# Side-chain substitutions in a minibinder for a Cytophagales sigma factor sensor

The target is a Cytophagales protein described as the sensor of an ECF-type sigma factor, and the sequence used may be just one domain of it. The site is mostly helical and mixes nonpolar side chains with charged ones.

Target sequence: MRNILVLFLLLAGTAVYAQKTEAELVRSAFQLEKKALVADYLQMSNDEAEKFWPIYNQYEEQRIDAFTRRLKLVEAYLFNIEKGIAEVHADEMVKESAAIQKKELELRQKYYKLIKKSISLPVAARFYQVEDAINVAVRNGLYGNLPVAIRK

Starting design, a 91-residue minibinder: MSNEEVILEIGEDIQELFDEFLARGPSFDEVEELSQELLEILAPLLVALRIDNSDDGSEEAEREVARRLAESREKLREIRRRVEERDEDDD

In silico complex, binder last:
Amino acid sequence: MRNILVLFLLLAGTAVYAQKTEAELVRSAFQLEKKALVADYLQMSNDEAEKFWPIYNQYEEQRIDAFTRRLKLVEAYLFNIEKGIAEVHADEMVKESAAIQKKELELRQKYYKLIKKSISLPVAARFYQVEDAINVAVRNGLYGNLPVAIRK
Amino acid sequence: MSNEEVILEIGEDIQELFDEFLARGPSFDEVEELSQELLEILAPLLVALRIDNSDDGSEEAEREVARRLAESREKLREIRRRVEERDEDDD
């Protein structure tokens, strides 16, 4: 658990740093830890794991796109604060934040249904719970330390 | 093959090894052990990449990058060998 938070912070930093190869290495480390966490939480049999991991990798490919949007949103917010233009862009940023959350939920629900049908209800429920918990932790880590939006 | 391309290739090999390992349904302790070992390979690669991106360009920097890449490859070979030996293991 602590390792995934550290890797998340490094990944967020590479989004600002803009080194493409460095971001890919940090992303690989983050994915490695995320899969280890999921494996621990789901406690799957060999038969379940053989079916689960290909499906999970498909989910992760799409979820990473939403995660990338979230990193860009944080970067844009920090830029807007630095330039003193946060108020001008506030509505746009609220709408994008909501759109990202909607996409994340839709993906979680889609793959919950697929895992339930393909494997079992218990595995699907644990997938949903752990992915939701990781999403909460990531969002808290990103937003918990941001400068206050729009001061008087 | 550039150092950057070699570094990315090692990272991809790590991901492939881990995915193959996970598909076998290993215990939590085995997953934590392997994930930690693979992370210990990735960290030196990040350092090697930062050295390679330096404007220094010295022969000393090139030797250090080569050393780190060779160590990472050897560690990965060792891990892969061990994982393949355990593919029927019930521990």
């Amino acid at each position: 658990m602590r390792n995934i938070l550290v890797l998340f912070l490094l990944l967020a930093g590479t989004a600002v740093y803009a080194q493409k190869t460095e971001a890919e290495l940090v992303r690989s480390a983050f994915q490695l830890e995320k899969k280890a966490l999921v494996a621990d939480y789901l406690q799957m049999s060999n038969d379940e794991a053989e079916k689960f991991w290909p499906i999970y990798n498909q989910y992760e490919e799409q979820r990473i796109d939403a995660f990338t949007r979230r990193l860009k949103l944080v970067e844009a917010y920090l830029f807007n604060i630095e330039k003193g233009i946060a108020e001008v862009h506030a509505d746009e940023m609220v709408k994008e934040s909501a759109a990202i959350q909607k996409k994340e939920l839709e993906l979680r629900q889609k793959y919950y249904k697929l895992i339930k049908k393909s494997i079992s209800l218990p595995v699907a429920a644990r997938f949903y719970q752990v992915e939701d918990a990781i999403n909460v932790a990531v969002r808290n880590g990103l937003y918990g330390n941001l400068p206050v939006a729009i001061r008087k | 093959m550039s150092n950057e391309e070699v570094i990315l290739e090692i990272g991809e090999d790590i991901q492939e090894l881990f995915d193959e390992f996970l598909a076998r349904g290993p215990s939590f302790d085995e997953v934590e052990e392997l994930s930690q070992e693979l992370l210990e390979i990735l960290a030196p690669l990040l350092v090697a990449l930062r050295i390679d991106n330096s404007d220094d360009g010295s022969e000393e920097a090139e030797r250090e990058v080569a050393r780190r890449l060779a160590e990472s490859r050897e560690k990965l070979r060792e891990i892969r060998r061990r994982v393949e030996e355990r593919d029927e293991d019930d521990d």

The binder meets the site with its first two helices. Every structure and binding effect here is computed, and none is measured. Each candidate is made from the best design so far and compared with it.

## Leucine in place of Glu4, methionine in place of Leu22

Predicted binding is much weaker with this pair. In the starting design, binder Glu4 hydrogen-bonds to target Thr21, while binder Leu22 rests against target Lys35 and Trp53 and makes a backbone hydrogen bond to that tryptophan. Leucine cannot replace the glutamate's bond, and methionine is more flexible than leucine. The candidate has no reliable placement, and either substitution could be responsible.

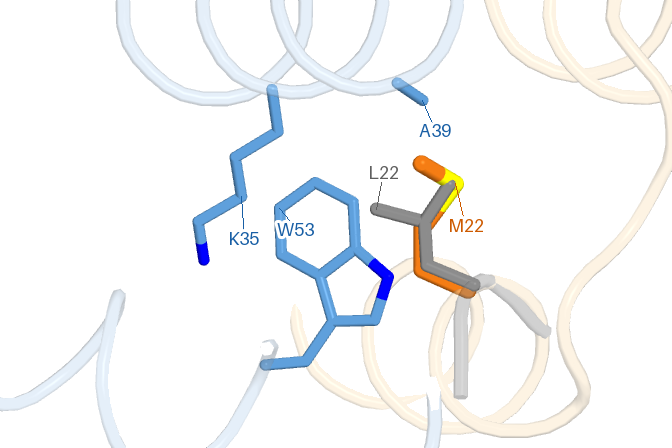
Methionine in place of Leu22, overlaid on the earlier pose near target Lys35, Ala39 and Trp53, with the old side chain gray, the new one orange and target residues blue. Dashes in these pictures mark polar contacts in a single prediction; the text goes by what most predictions agree on, which may be fewer bonds.

## Tryptophan in place of Val31

This candidate is far inferior by the score. Binder Val31, on the second helix, fits against target Ala36 and Ala39. Such small residues let helices approach closely, probably leaving too little room for tryptophan, and no dependable complex emerges.

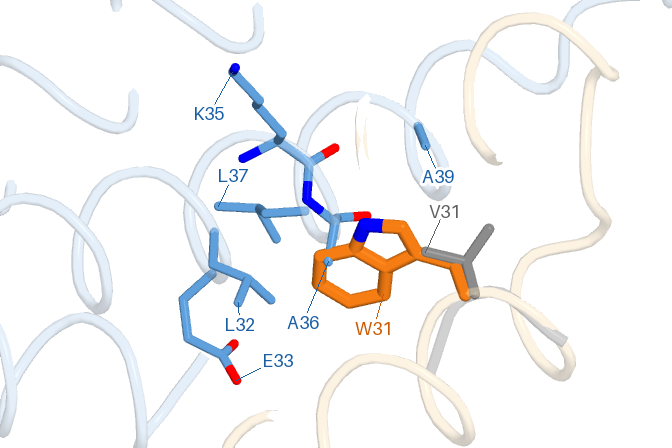
Tryptophan in place of Val31, overlaid on the earlier pose near target Leu32, Ala36 and Ala39.

## Lysine in place of Gly11

Lysine gives stronger predicted binding. Binder Gly11, on the first helix, has no lasting target contact, whereas lysine forms a salt bridge with target Glu24 and lies along target Leu25 and Ser28. Its charged tip and hydrocarbon stem both suit this patch, and it may also steady the helix. Nearby, binder Gln15 shifts its hydrogen bond from the backbone of target Ser28 to the side chain. Lys11 is carried forward.

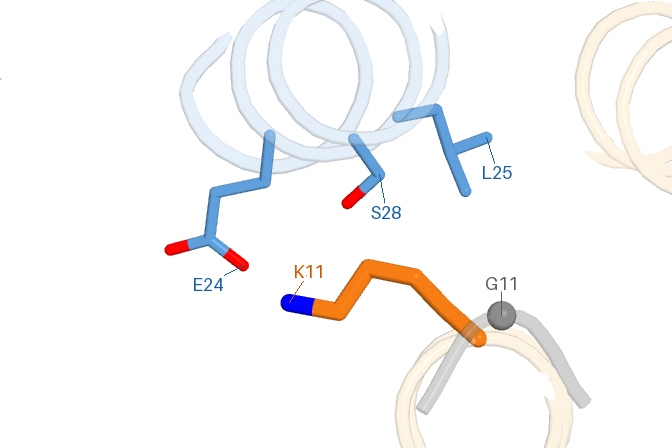
Lysine in place of Gly11, with target Glu24, Leu25 and Ser28.

## Tyrosine in place of Phe18, methionine in place of Phe28

Predicted binding is essentially unchanged. Binder Tyr18 keeps phenylalanine's contact with target Leu32 and adds target Lys35. Binder Met28 leaves target Asp40 for a nonpolar patch of target Ala39, Leu42, Met44, Ala49 and Trp53. However, binder Asp19 loses its salt bridge to target Lys35 and approaches the like-charged target Glu61. Gains and losses may cancel, and neither substitution is kept.

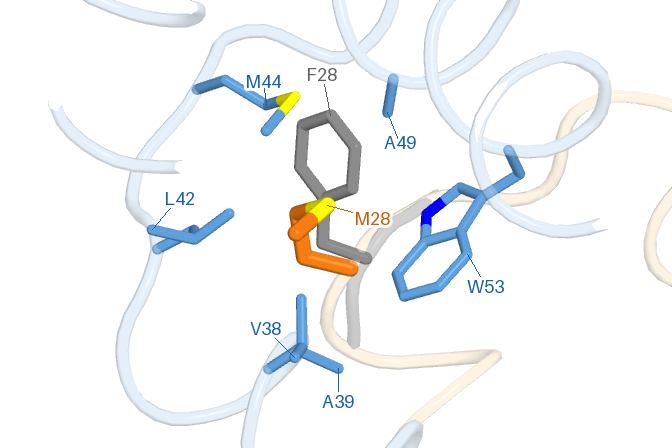
Methionine in place of Phe28, with the old binder overlaid on the new pose, near target Ala39, Leu42, Met44 and Trp53.

## Histidine in place of Phe18, tyrosine in place of Asn53

The pair is markedly inferior by the score. Binder Phe18 covers target Leu32, a job for which the more polar histidine seems less suited. Binder Asn53 only grazes target Gln19 at this stage. With no trustworthy model of the complex, the two effects cannot be separated.

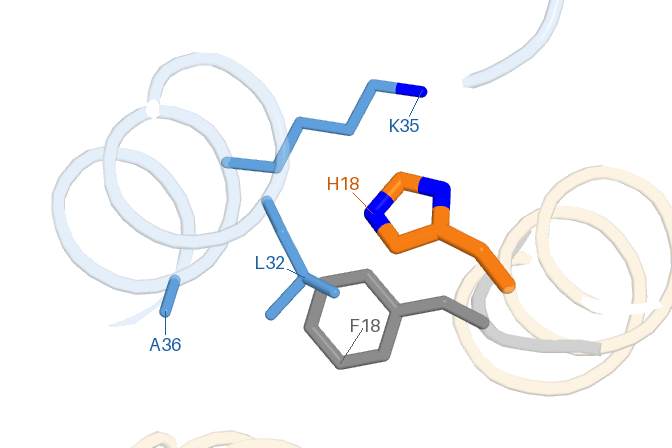
Histidine in place of Phe18, overlaid on the earlier pose near target Leu32, Lys35 and Ala36.

## Methionine in place of Phe18

Predicted binding weakens. Methionine still touches target Leu32 and reaches target Lys35, but backbone hydrogen bonds from binder Leu22 to target Trp53 and from binder Ala23 to target Glu50 disappear. A rigid ring may hold this end of the first helix in position better than a flexible chain does.

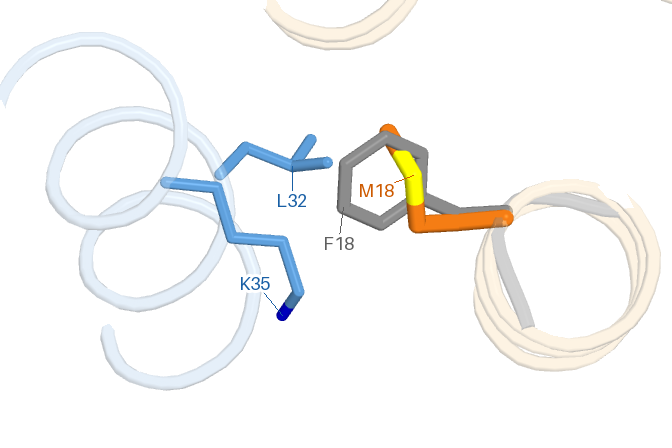
Methionine in place of Phe18, with the old binder overlaid on the new pose, beside target Leu32 and Lys35.

## Valine in place of Leu8, asparagine in place of Asp19

By the score, this candidate is inferior. Binder Leu8 sits against target Thr21, which the shorter valine only brushes. Binder Asp19 has a salt bridge to target Lys35 and a hydrogen bond to target Asn57, while neutral asparagine offers just a hydrogen bond to the lysine. Lost reach and lost charge could both contribute.

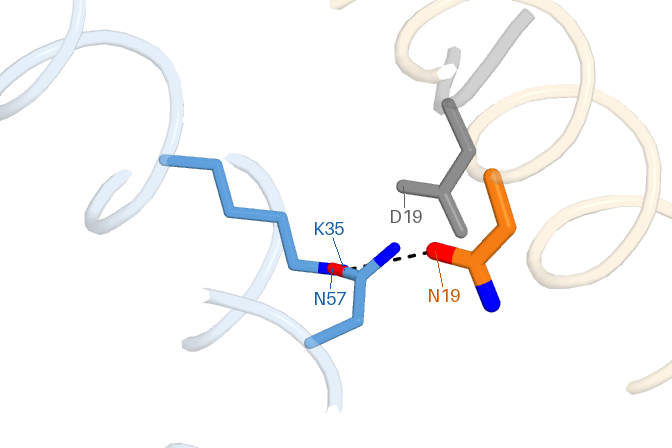
Asparagine in place of Asp19, with target Lys35 and Asn57.

## Leucine in place of Phe18

Leucine makes predicted binding much weaker. The binder's ring against target Leu32 is gone, and the placement becomes uncertain. Since methionine also falls short, nonpolar character alone seems insufficient here. Tyrosine, tolerated alongside another substitution, shares phenylalanine's broad, flat shape.

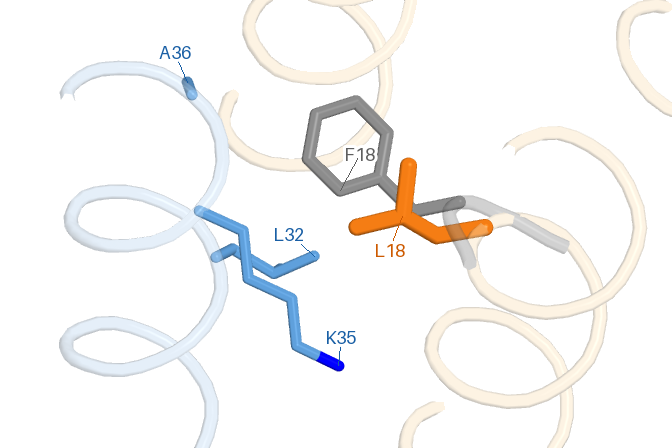
Leucine in place of Phe18, with target Leu32, Lys35 and Ala36.

## Arginine in place of Ala23, methionine in place of Ser35

This pair is superior by the score. Binder Arg23 lies against target Pro54, replacing alanine's backbone hydrogen bond to target Glu50. Binder Ser35 hardly reaches target Leu32, Glu33 and Ala36, but methionine settles against them, plausibly filling a gap. Binder Ile14 also gains contact with target Leu32, and binder Gln15 bonds to target Gln31. Both substitutions are carried forward with Lys11, though their individual shares are unknown.

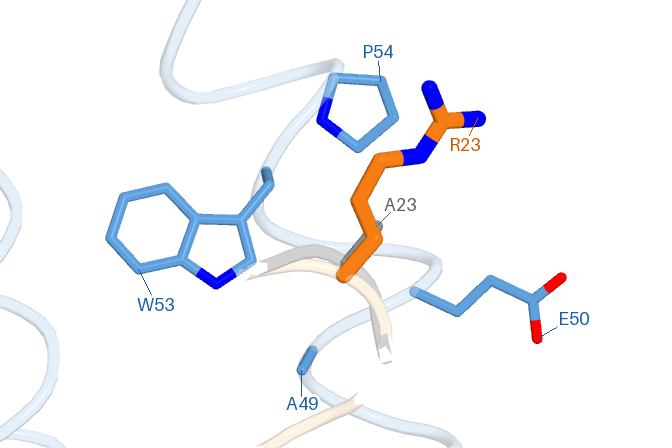
Arginine in place of Ala23, with target Glu50, Trp53 and Pro54.

## Serine in place of Phe28

Predicted binding falls sharply. Binder Phe28, near the start of the second helix, leans on target Asp40, and with serine the complex is no longer modelled reliably. The earlier tolerance of methionine, paired with Tyr18, suggests that nonpolar bulk matters here more than the ring itself.

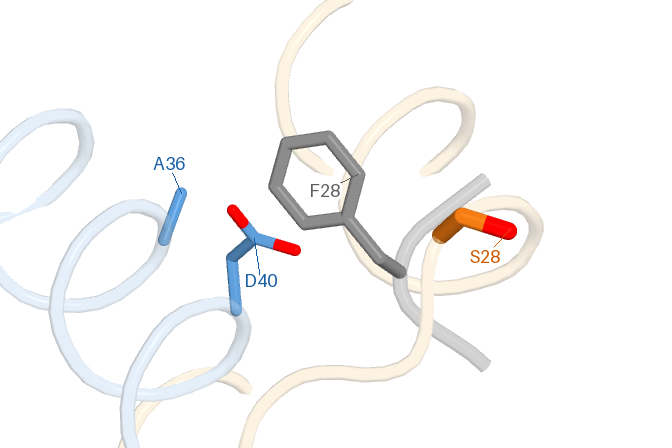
Serine in place of Phe28, overlaid on the earlier pose near target Ala36 and Asp40.

## Alanine in place of Arg24, phenylalanine in place of Glu32

The candidate is greatly inferior by the score. Binder Arg24 and Glu32 only skim target Asn46 and Asn3, respectively. These marginal contacts do not explain why no convincing complex forms.

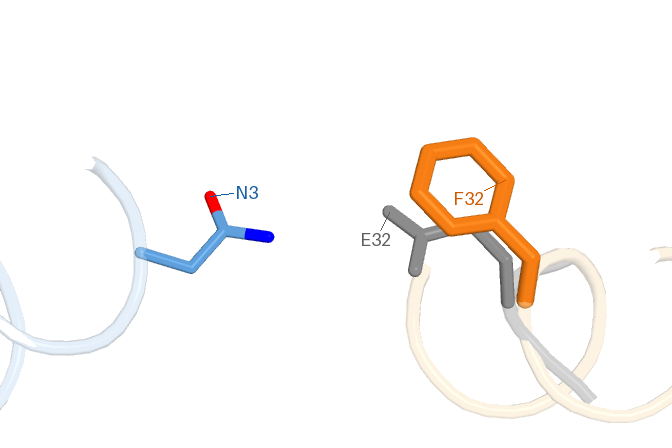
Phenylalanine in place of Glu32, overlaid on the earlier pose near target Asn3.

## Phenylalanine in place of Glu32, lysine in place of Leu39

Predicted binding stays about level. Binder Phe32 remains marginal near target Asn3. Binder Lys39 gives up leucine's contacts with target Ala29 and Leu32 but adds a salt bridge to target Glu33, perhaps an even trade. Neither substitution is kept. Phe32 can evidently be accommodated, which points to the loss of Arg24, or that particular combination, as the previous candidate's problem.

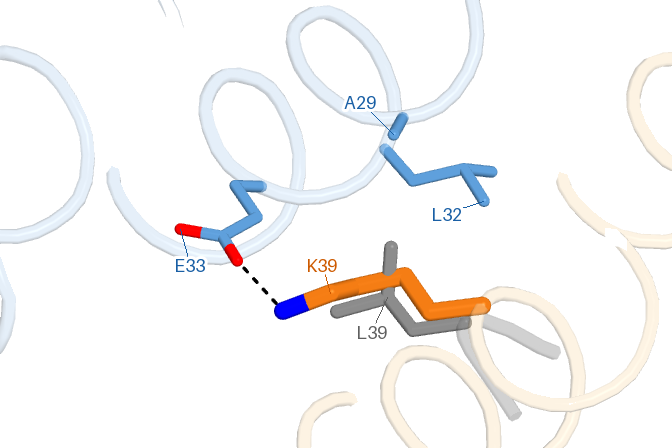
Lysine in place of Leu39, with target Ala29, Leu32 and Glu33.

## Phenylalanine in place of Glu32, arginine in place of Glu33

Here predicted binding is far weaker, and the binder's position is unresolved. Binder Glu32 is peripheral and binder Glu33 has no persistent target partner, so contacts offer no explanation. Because Phe32 is tolerated with Lys39, the charge reversal is suspect, although it is not tested alone.

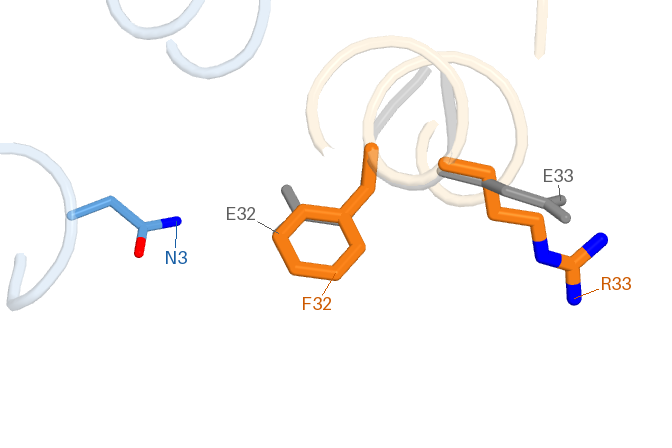
Phenylalanine in place of Glu32 and arginine in place of Glu33, overlaid on the earlier pose near target Asn3.

## Proline in place of Ser27

Proline leaves the design much inferior by the score, without a credible placement. Binder Ser27 sits in the loop between the interface helices and makes no consistent target contact. Serine can cap the start of a helix, so proline may remove that support or distort the turn before Phe28.

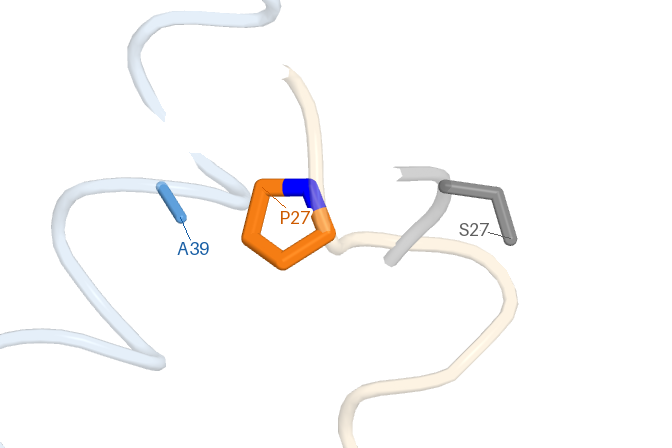
Proline in place of Ser27, overlaid on the earlier pose near target Ala39.

## Valine in place of Leu8, valine in place of Leu46

Shortening both side chains makes predicted binding much weaker. Binder position 8 loses target Thr21 and Glu24, while position 46 loses target Glu22 and Leu25 and merely brushes target Val26. The binder shifts, breaking the bonds from its Glu4 to target Thr21 and its Lys11 to target Glu24. The leucines probably help seat this end of the interface.

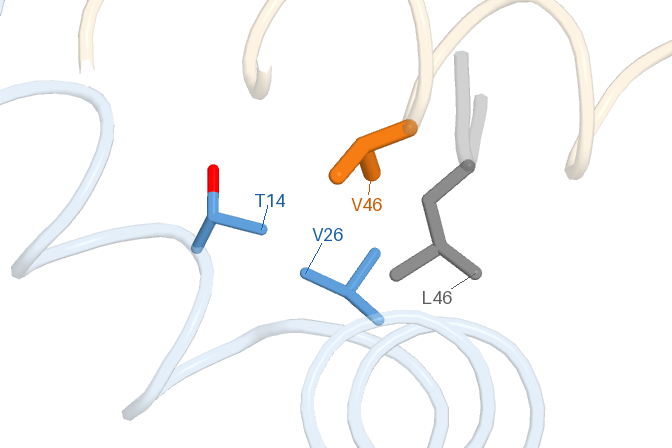
Valine in place of Leu46, with the old binder overlaid on the new pose, near target Thr14 and Val26.

## Glutamate in place of Gln15

The score shows no clear difference. Binder Glu15 keeps the hydrogen bond to target Ser28 but loses the one to target Gln31. Binder Lys11 still touches target Glu24, though without its salt bridge, and binder Leu45 gains contact with target Leu25. Glutamine is retained.

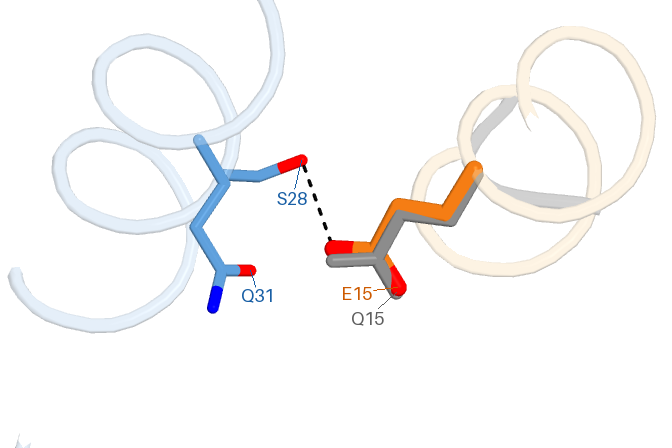
Glutamate in place of Gln15, with target Ser28 and Gln31.

## What the predictions favor

The best design overall carries Lys11, Arg23 and Met35. It is superior to the start by the score, and its interface is predicted with confidence.

Final sequence: MSNEEVILEIKEDIQELFDEFLRRGPSFDEVEELMQELLEILAPLLVALRIDNSDDGSEEAEREVARRLAESREKLREIRRRVEERDEDDD

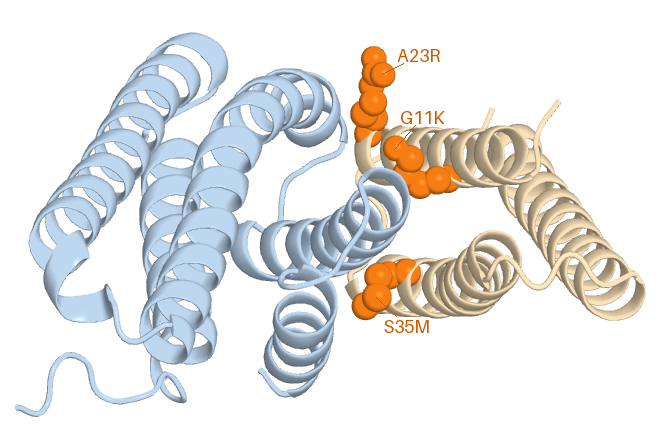
The final complex, with the target pale blue, the binder pale orange and side chains that differ from the start as orange spheres.

The predictions favor nonpolar cover along the target helix from Thr21 to Asp40. On the binder, that means leucines at 8 and 46, a large aromatic ring at 18 over target Leu32, compact valine at 31 and nonpolar bulk at 28. Binder Leu22 against target Trp53, and Met35 with Arg23, extend the contact.

Around this core, they favor complementary charges. Binder Lys11 facing target Glu24 is the one gain traced to a single substitution, while binder Asp19 pairs with target Lys35 and binder Arg50 with target Glu22. Binder positions 15 and 39 appear more forgiving.

The predictions argue against tryptophan at binder position 31, serine at 28, leucine or methionine at 18, proline at 27, and shortening Leu8 and Leu46 together. Binder Arg24 and Glu33 also deserve caution, despite having little contact with the target.